Designing a minibinder for a DUF6968 domain-containing protein

Target, from Acetobacteraceae: MDERADDVFATRTLEVDGVPCFHLRVFKPMPEDDGAYWRCRYVIEGPLTRHSGSQCGIDGMQALLHAIYILGVEAELSEENLTGRLSWDGQSKHFGFPPGDADPGRAEVIRLAQQSQSK

Starting binder, 93 residues: SYVRIFIMVNQEGIPGLENLEDLKKMSPSEILEFFEEILETEDLTNSQRARLAVAIRILRQFIEKYPELEGKATIEVDGDGLLIVTGPADELQ

This is the structural model for those sequences.
């Protein structure tokens, strides 16, 4: 079973050679071990890539962020992408996943916001 | 009063990580070097590479944020390939 509609929290669909058949799904983060940590399950389902797994965190937010992060990495490292066939909304420069804490774009947003505060 | 991070390392048998109990003897930096070596030297599937790369990132962030906990961290491993790194928070300044 590659999908549970009641438990799916968010999805993304990428195109392979223009066909929207590369599906990424995250499920609602759930507490484990009486809330000692949280687990967020995910599924990747494309023509050449079929994986499921989970990520864990101190709370549901962290588990979800870890799961979203690994989905982005798995899409970039997928056979569909390495052979140049993967796209998102018709472009292949990025697939819309956060790049991480060292993202130059995030630093620029913070810098611009700080400049506006000083006048 | 502890800092904990959670790293899902291996649920499919990544080459070189067949015995996760060995990680319990290592410091976070030693584990990081070990993971980096596996990433460079083993013949990994794309999914194995992705999971290991994320594990490396999470571990690097811990080491960078809490350098004072390096020699004081404890390593736990559960049956699902979950690595739990715990450092005593009262050692932070």
């Amino acid at each position: 079973m590659d999908e549970r509609a009641d438990d799916v929290f968010a999805t993304r669909t990428l195109e392979v050679d223009g066909v929207p058949c590369f599906h990424l799904r995250v499920f609602k983060p759930m507490p484990e071990d009486d809330g000692a940590y949280w687990r967020c399950r995910y599924v990747i389902e494309g023509p050449l890539t079929r994986h499921s797994g989970s990520q864990c965190g101190i709370d549901g937010m962290q588990a979800l962020l870890h799961a979203i992060y690994i989905l982005g990495v798995e899409a970039e490292l997928s056979e569909e992408n390495l052979t140049g066939r993967l796209s998102w909304d018709g472009q292949s420069k990025h697939f819309g996943f956060p790049p991480g804490d060292a993202d130059p774009g995030r630093a620029e947003v913070i810098r611009l916001a700080q400049q506006s505060q000083s006048k | 009063s502890y800092v904990r991070i959670f790293i899902m390392v291996n649920q499919e048998g990544i080459p070189g990580l067949e015995n996760l109990e060995d990680l319990k003897k290592m410091s976070p930096s030693e584990i990081l070097e070990f993971f980096e070596e596996i990433l460079e030297t083993e013949d990994l599937t794309n999914s194995q590479r992705a999971r290991l790369a994320v594990a490396i990132r999470i571990l690097r962030q811990f080491i960078e944020k809490y350098p004072e906990l390096e020699g004081k961290a404890t390593i736990e491993v559960d049956g699902d390939g979950l690595l739990i790194v715990t450092g005593p928070a009262d050692e932070l300044q």

The site includes a target strand region around Y37, R39 and G53 to G57, and a helical face bearing Y69, I70, V73, E74 and L77. The binder starts with strands 1 and 3 against the former and helix 3 against the latter. All structures and outcomes here are computed, not measured, and may be mistaken.

Each variant is made from the running best and compared with it. Changes always name binder residues, and the partners they contact belong to the target.

1. What does M8P+A50L do? Prediction: binding is greatly impaired. M8, on strand 1, packs against target Q55 and C56, while A50, on helix 3, grazes I70, V73, E74 and L77. The variant has no reliable placement. Proline may disrupt the strand, or leucine may crowd the target helix.

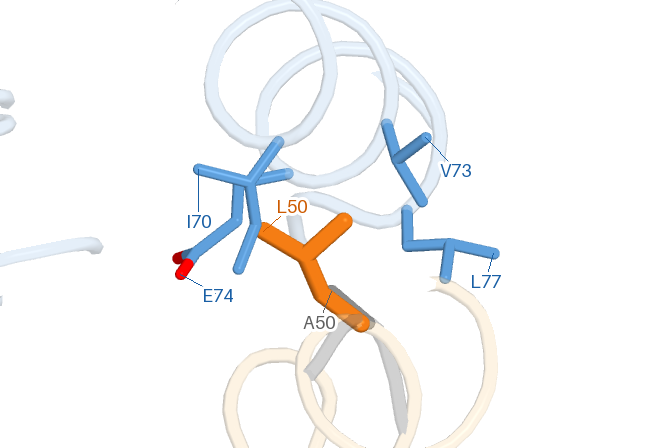
A50L beside target I70, V73, E74 and L77, with the old side chain gray, the new one orange and target residues blue. Each close-up shows one of several predicted models, with close polar atoms joined by dashes; some don't hold up in repeat predictions, and the text doesn't count them.

2. How does N46E+A55V fare? Prediction: it comes out behind. On helix 3, N46 hydrogen-bonds to the backbone of target L77, and A55 has no lasting contact. The new binding mode is uncertain. Glutamate cannot donate a hydrogen bond as asparagine can, which may matter.

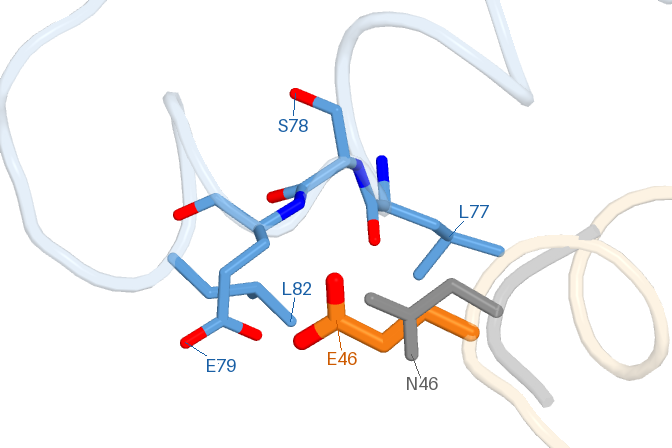
N46E near target L77, S78, E79 and L82.

3. What follows from R57Y? Prediction: binding improves. R57, on helix 3, packs against and hydrogen-bonds to target Y69. Tyrosine instead rests on G105, E108 and V109, while binder R4 gains contact with I58 and binder N46 bonds to E79. A broad ring plausibly covers this surface better than a flexible, charged chain. This variant becomes the running best.

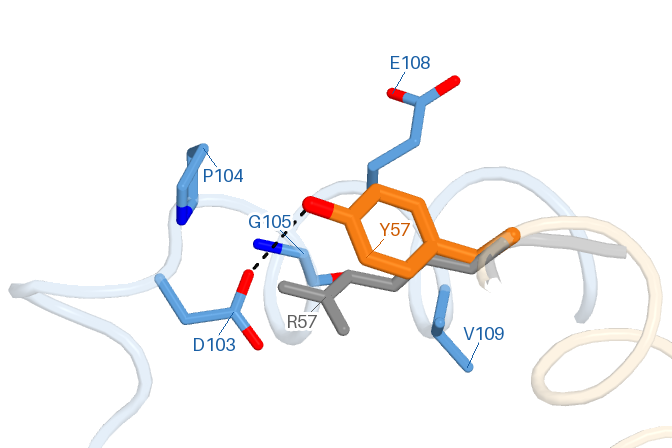
R57Y with target D103, G105, E108 and V109.

4. Does Q11E matter? Prediction: binding is about the same. Both loop residues pack against target G53 and S54 and bond to the S54 backbone. Glutamate adds another hydrogen bond to S54, without evident benefit, and the change is not kept.

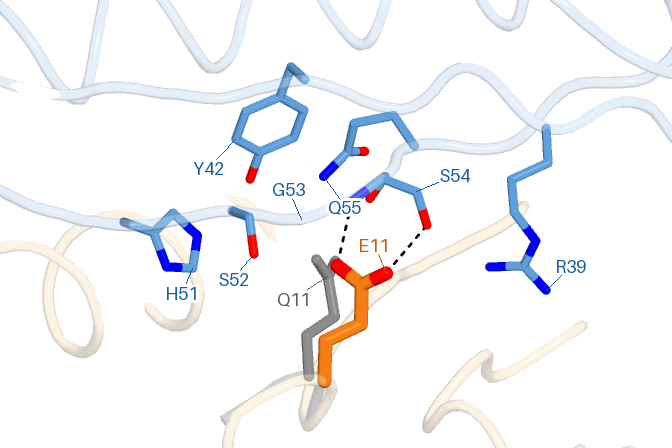
Q11E beside target G53, S54 and Q55.

5. What about R60K? Prediction: there is little difference. R60, on helix 3, forms a salt bridge with target E108 and touches L112, but also lies near the positive R111. Lysine holds no lasting contact, so the lost attraction and repulsion may roughly cancel. R60 stays.

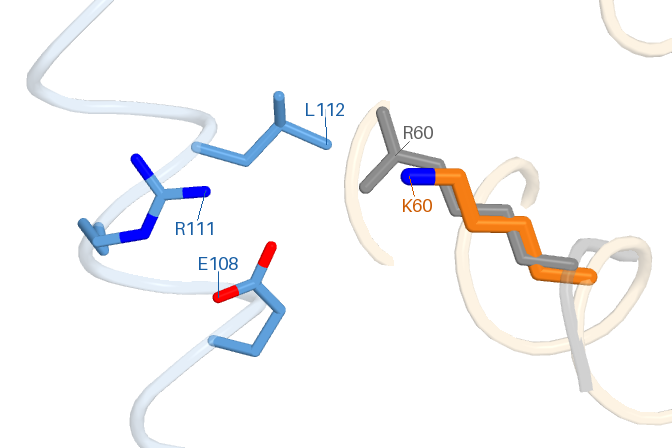
R60K near target E108, R111 and L112.

6. Where does A53E+R60E land? Prediction: it is level with the running best. On helix 3, A53 touches target A113, whereas E53 packs against V73, R106 and V109 and bonds to Y69 and the R106 backbone. The E108 salt bridge goes, and both glutamates approach the negative D103, perhaps offsetting the gains. Neither is kept.

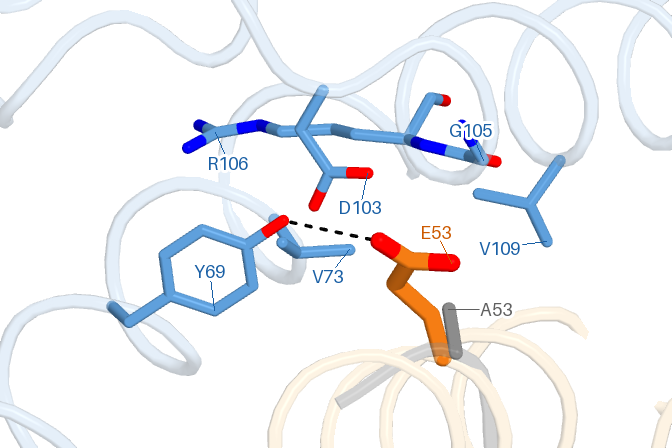
A53E among target Y69, V73, D103, R106 and V109.

7. How does A50Q+R60L compare? Prediction: it is a much poorer binder. A50 sits against target E74 and R60 pairs with E108, but the variant finds no dependable position. Since other replacements for R60 are tolerated, crowding at position 50 is the likelier cause.

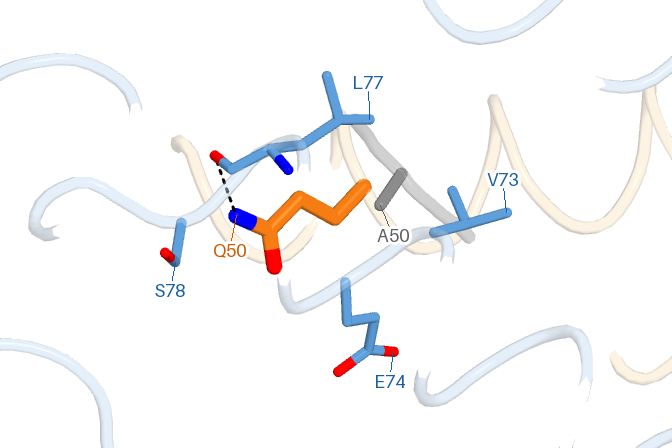
A50Q facing target V73, E74, L77 and S78.

8. What comes of M8Y+R49N? Prediction: binding is sharply diminished. M8 lies on target Q55 and C56, and R49, on helix 3, touches Q117. No trustworthy complex emerges. A rigid ring may fit the strand less well than pliable methionine, though shortening residue 49 could also contribute.

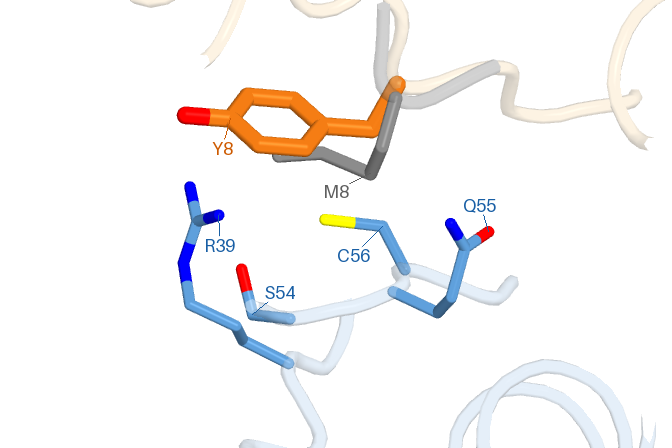
M8Y near target R39, S54, Q55 and C56.

9. What is the effect of F6W+M8H? Prediction: the pair is expected to hurt. F6, on strand 1, nestles against target Y37, C56, G57 and I58, with M8 alongside. The variant's placement is unresolved. Tryptophan may be too large for this patch, or histidine may replace methionine poorly.

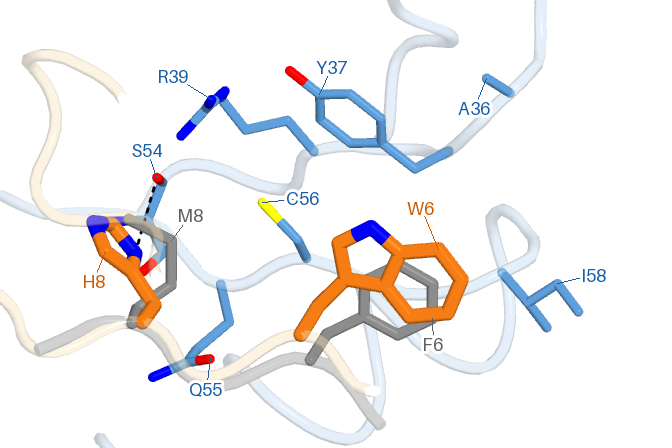
F6W+M8H beside target Y37, Q55, C56 and I58.

10. And A50L+I56R? Prediction: it falls far behind. A50 contacts target E74, while I56, also on helix 3, only brushes L112. Again no reliable arrangement is found. Leucine at 50 features in another large loss, which suggests limited room, although arginine could also unsettle the binder.

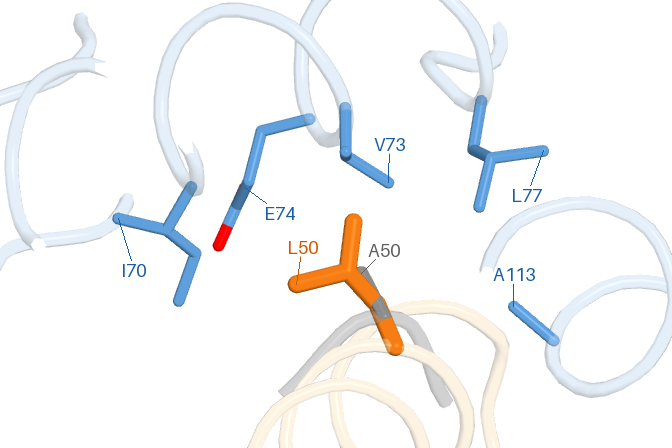
A50L facing target I70, V73, E74 and L77.

11. What does Q11S+A53P bring? Prediction: binding is impaired. Serine gives up the contacts of Q11 with target G53 and S54. Proline keeps A113 and adds V109, but binder N46 loses its bond to the L77 backbone. Serine may be too short, and proline may distort helix 3.

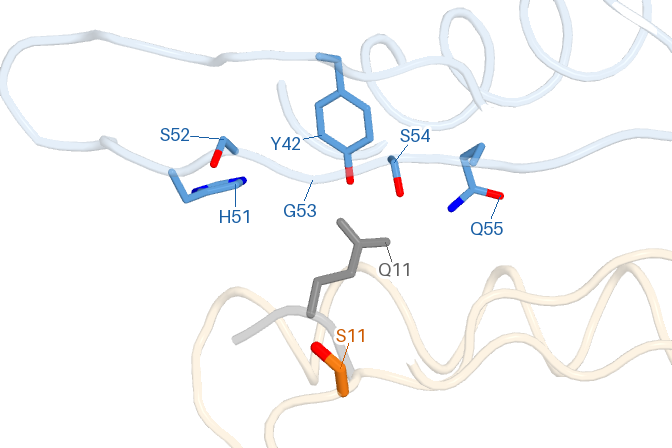
Q11S near target G53, S54 and Q55.

12. How does Q11L+E40Y turn out? Prediction: it is a poorer binder. Leucine also loses target G53 and S54, and on helix 2 tyrosine only skims K119, which E40 packs against. Binder D80 loses its salt bridge to R39 as well. Taken together, the variants hint that this pose suits a long polar residue at 11.

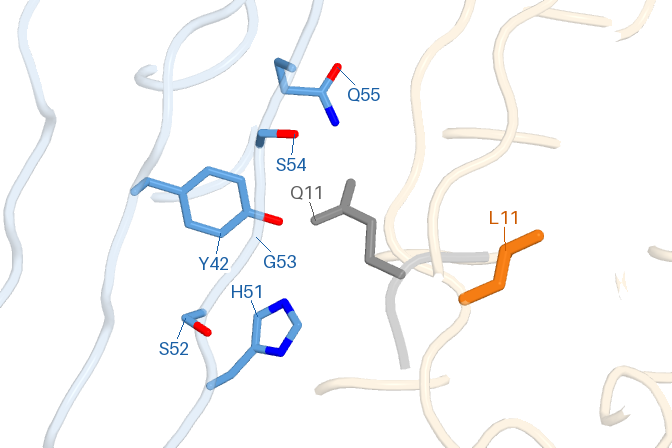
Q11L near target G53, S54 and Q55.

13. What happens with A53I+E70D? Prediction: binding gets a boost. Where A53 touches only target A113, isoleucine also reaches V73 and L112. Binder loop position 70 has no lasting contact either way. Fuller hydrophobic packing is the probable reason, though the changes are not tested separately. Both enter the running best.

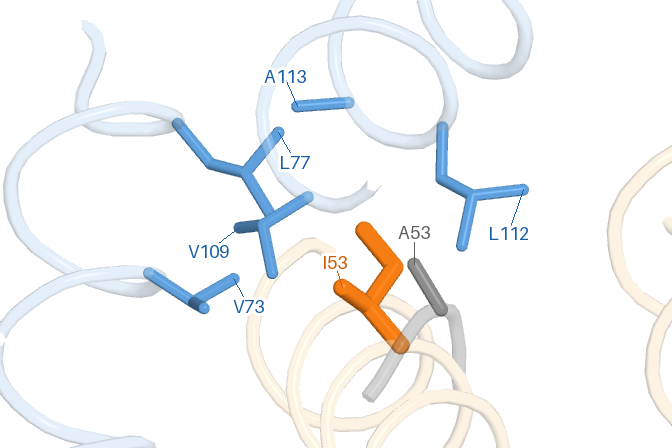
A53I among target V73, V109, L112 and A113.

14. What does F6Q+L82P do? Prediction: binding is diminished. Glutamine keeps target Y37 and G57 and bonds to the A36 backbone, but gives up C56 and I58. On strand 3, proline still touches Y37 and C56, as L82 does. Lost hydrophobic cover or a strained strand could be responsible.

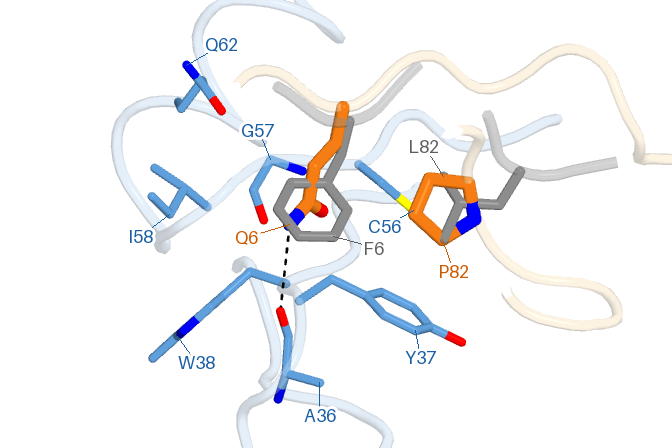
F6Q+L82P around target A36, Y37, C56, G57 and I58.

15. Does T41W make a difference? Prediction: binding is essentially unchanged. T41, on helix 2, grazes target K119, and tryptophan finds no lasting partner. The added bulk seems to lie outside the interface, and it is not kept.

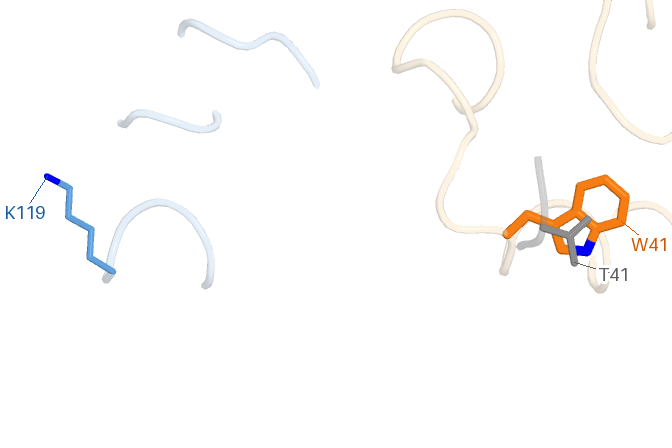
T41W and target K119.

16. How does N46E+A50K fare? Prediction: it is expected to hurt badly. N46 bonds to and packs against target L77, while A50 fits against I70, V73 and E74. The variant cannot be placed with confidence. Lysine might in principle pair with E74, but its length probably crowds the site, and the hydrogen-bond donor at 46 is also gone.

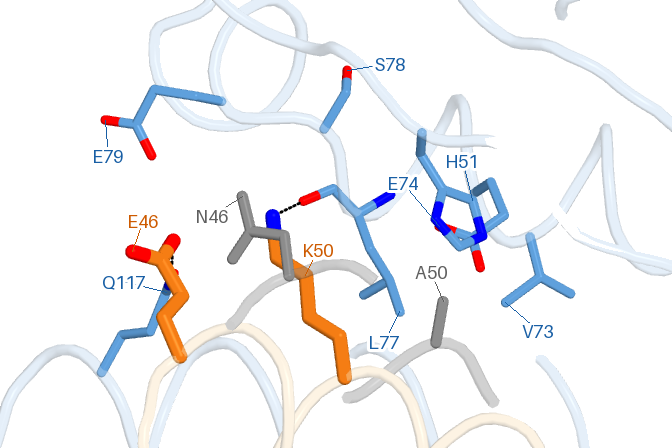
N46E+A50K near target V73, E74, L77 and E79.

17. What results from M8R+L82F? Prediction: it comes out behind. M8 packs against target Q55, whereas arginine bonds to S54 and approaches the positive R39. Phenylalanine at 82 retains C56 but loses Y37. Charge repulsion and reduced packing are both plausible causes.

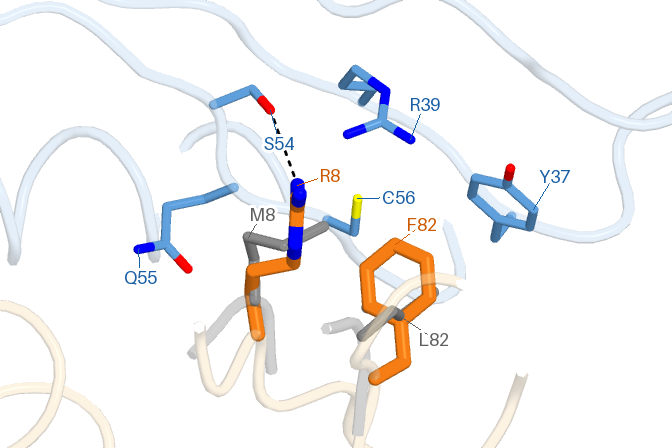
M8R+L82F with target Y37, R39, S54, Q55 and C56.

18. What about I7V+V54A? Prediction: it comes out ahead. Position 7, on strand 1, has no lasting contact before or after. On helix 3, alanine keeps target Y69 and I70 but releases V73. The binder shifts, with its N10 bonding to the S54 backbone and its S47 to E74, while its Q11 loses the S54 backbone bond. A smaller residue at 54 may let the helix settle better, though I7V could contribute. Both changes are kept.

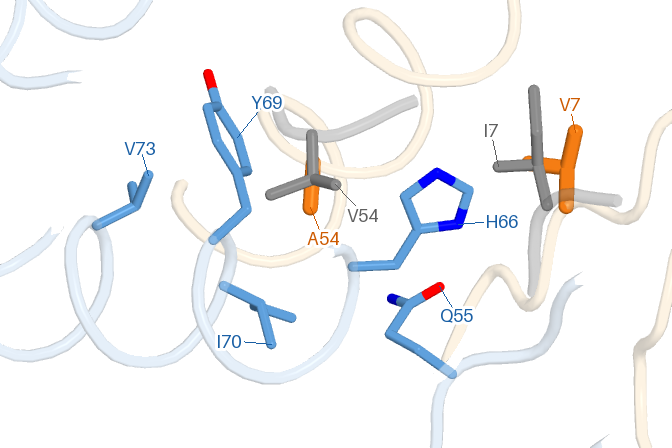
I7V+V54A with target H66, Y69, I70 and V73.

The best design overall carries I7V+A53I+V54A+R57Y+E70D. It is predicted to bind far better than the start, with a confidently modelled interface.

Final binder: SYVRIFVMVNQEGIPGLENLEDLKKMSPSEILEFFEEILETEDLTNSQRARLIAAIYILRQFIEKYPELDGKATIEVDGDGLLIVTGPADELQ

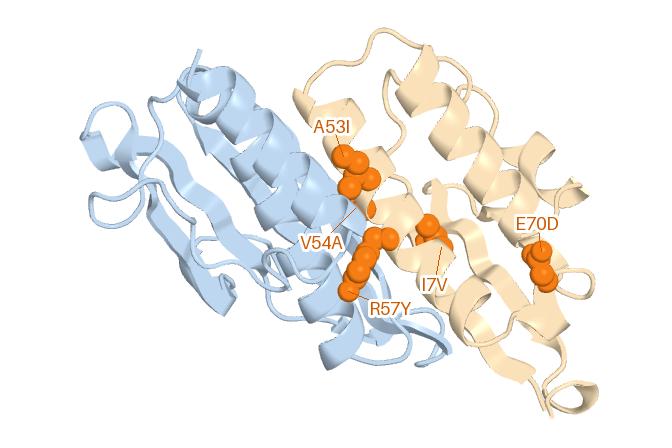
The final complex, with the target pale blue, the binder pale orange and side chains that differ from the start as orange spheres.

What does this target want? Along its helical face, the predictions favor small binder residues at the center and larger ones alongside. A50 sits against target V73 and E74, and A54 against Y69 and I70. Hydrophobic I53 covers V73 and V109, and aromatic Y57 ends up on Y69 and D103. Binder N46 and S47 supply hydrogen bonds to the L77 backbone and E74.

On the strand side, the predictions favor keeping binder F6, M8 and L82 as hydrophobic cover for target Y37 and Q55 to I58. In the final model, binder N10 bonds to Y42 and S54, and binder D80 pairs with R39.

The predictions argue against enlarging position 50, putting glutamate at 46, replacing F6 or M8, using serine or leucine at 11, and placing proline in the contacting strands or helix. These warnings all rest on paired changes, so individual blame remains an inference.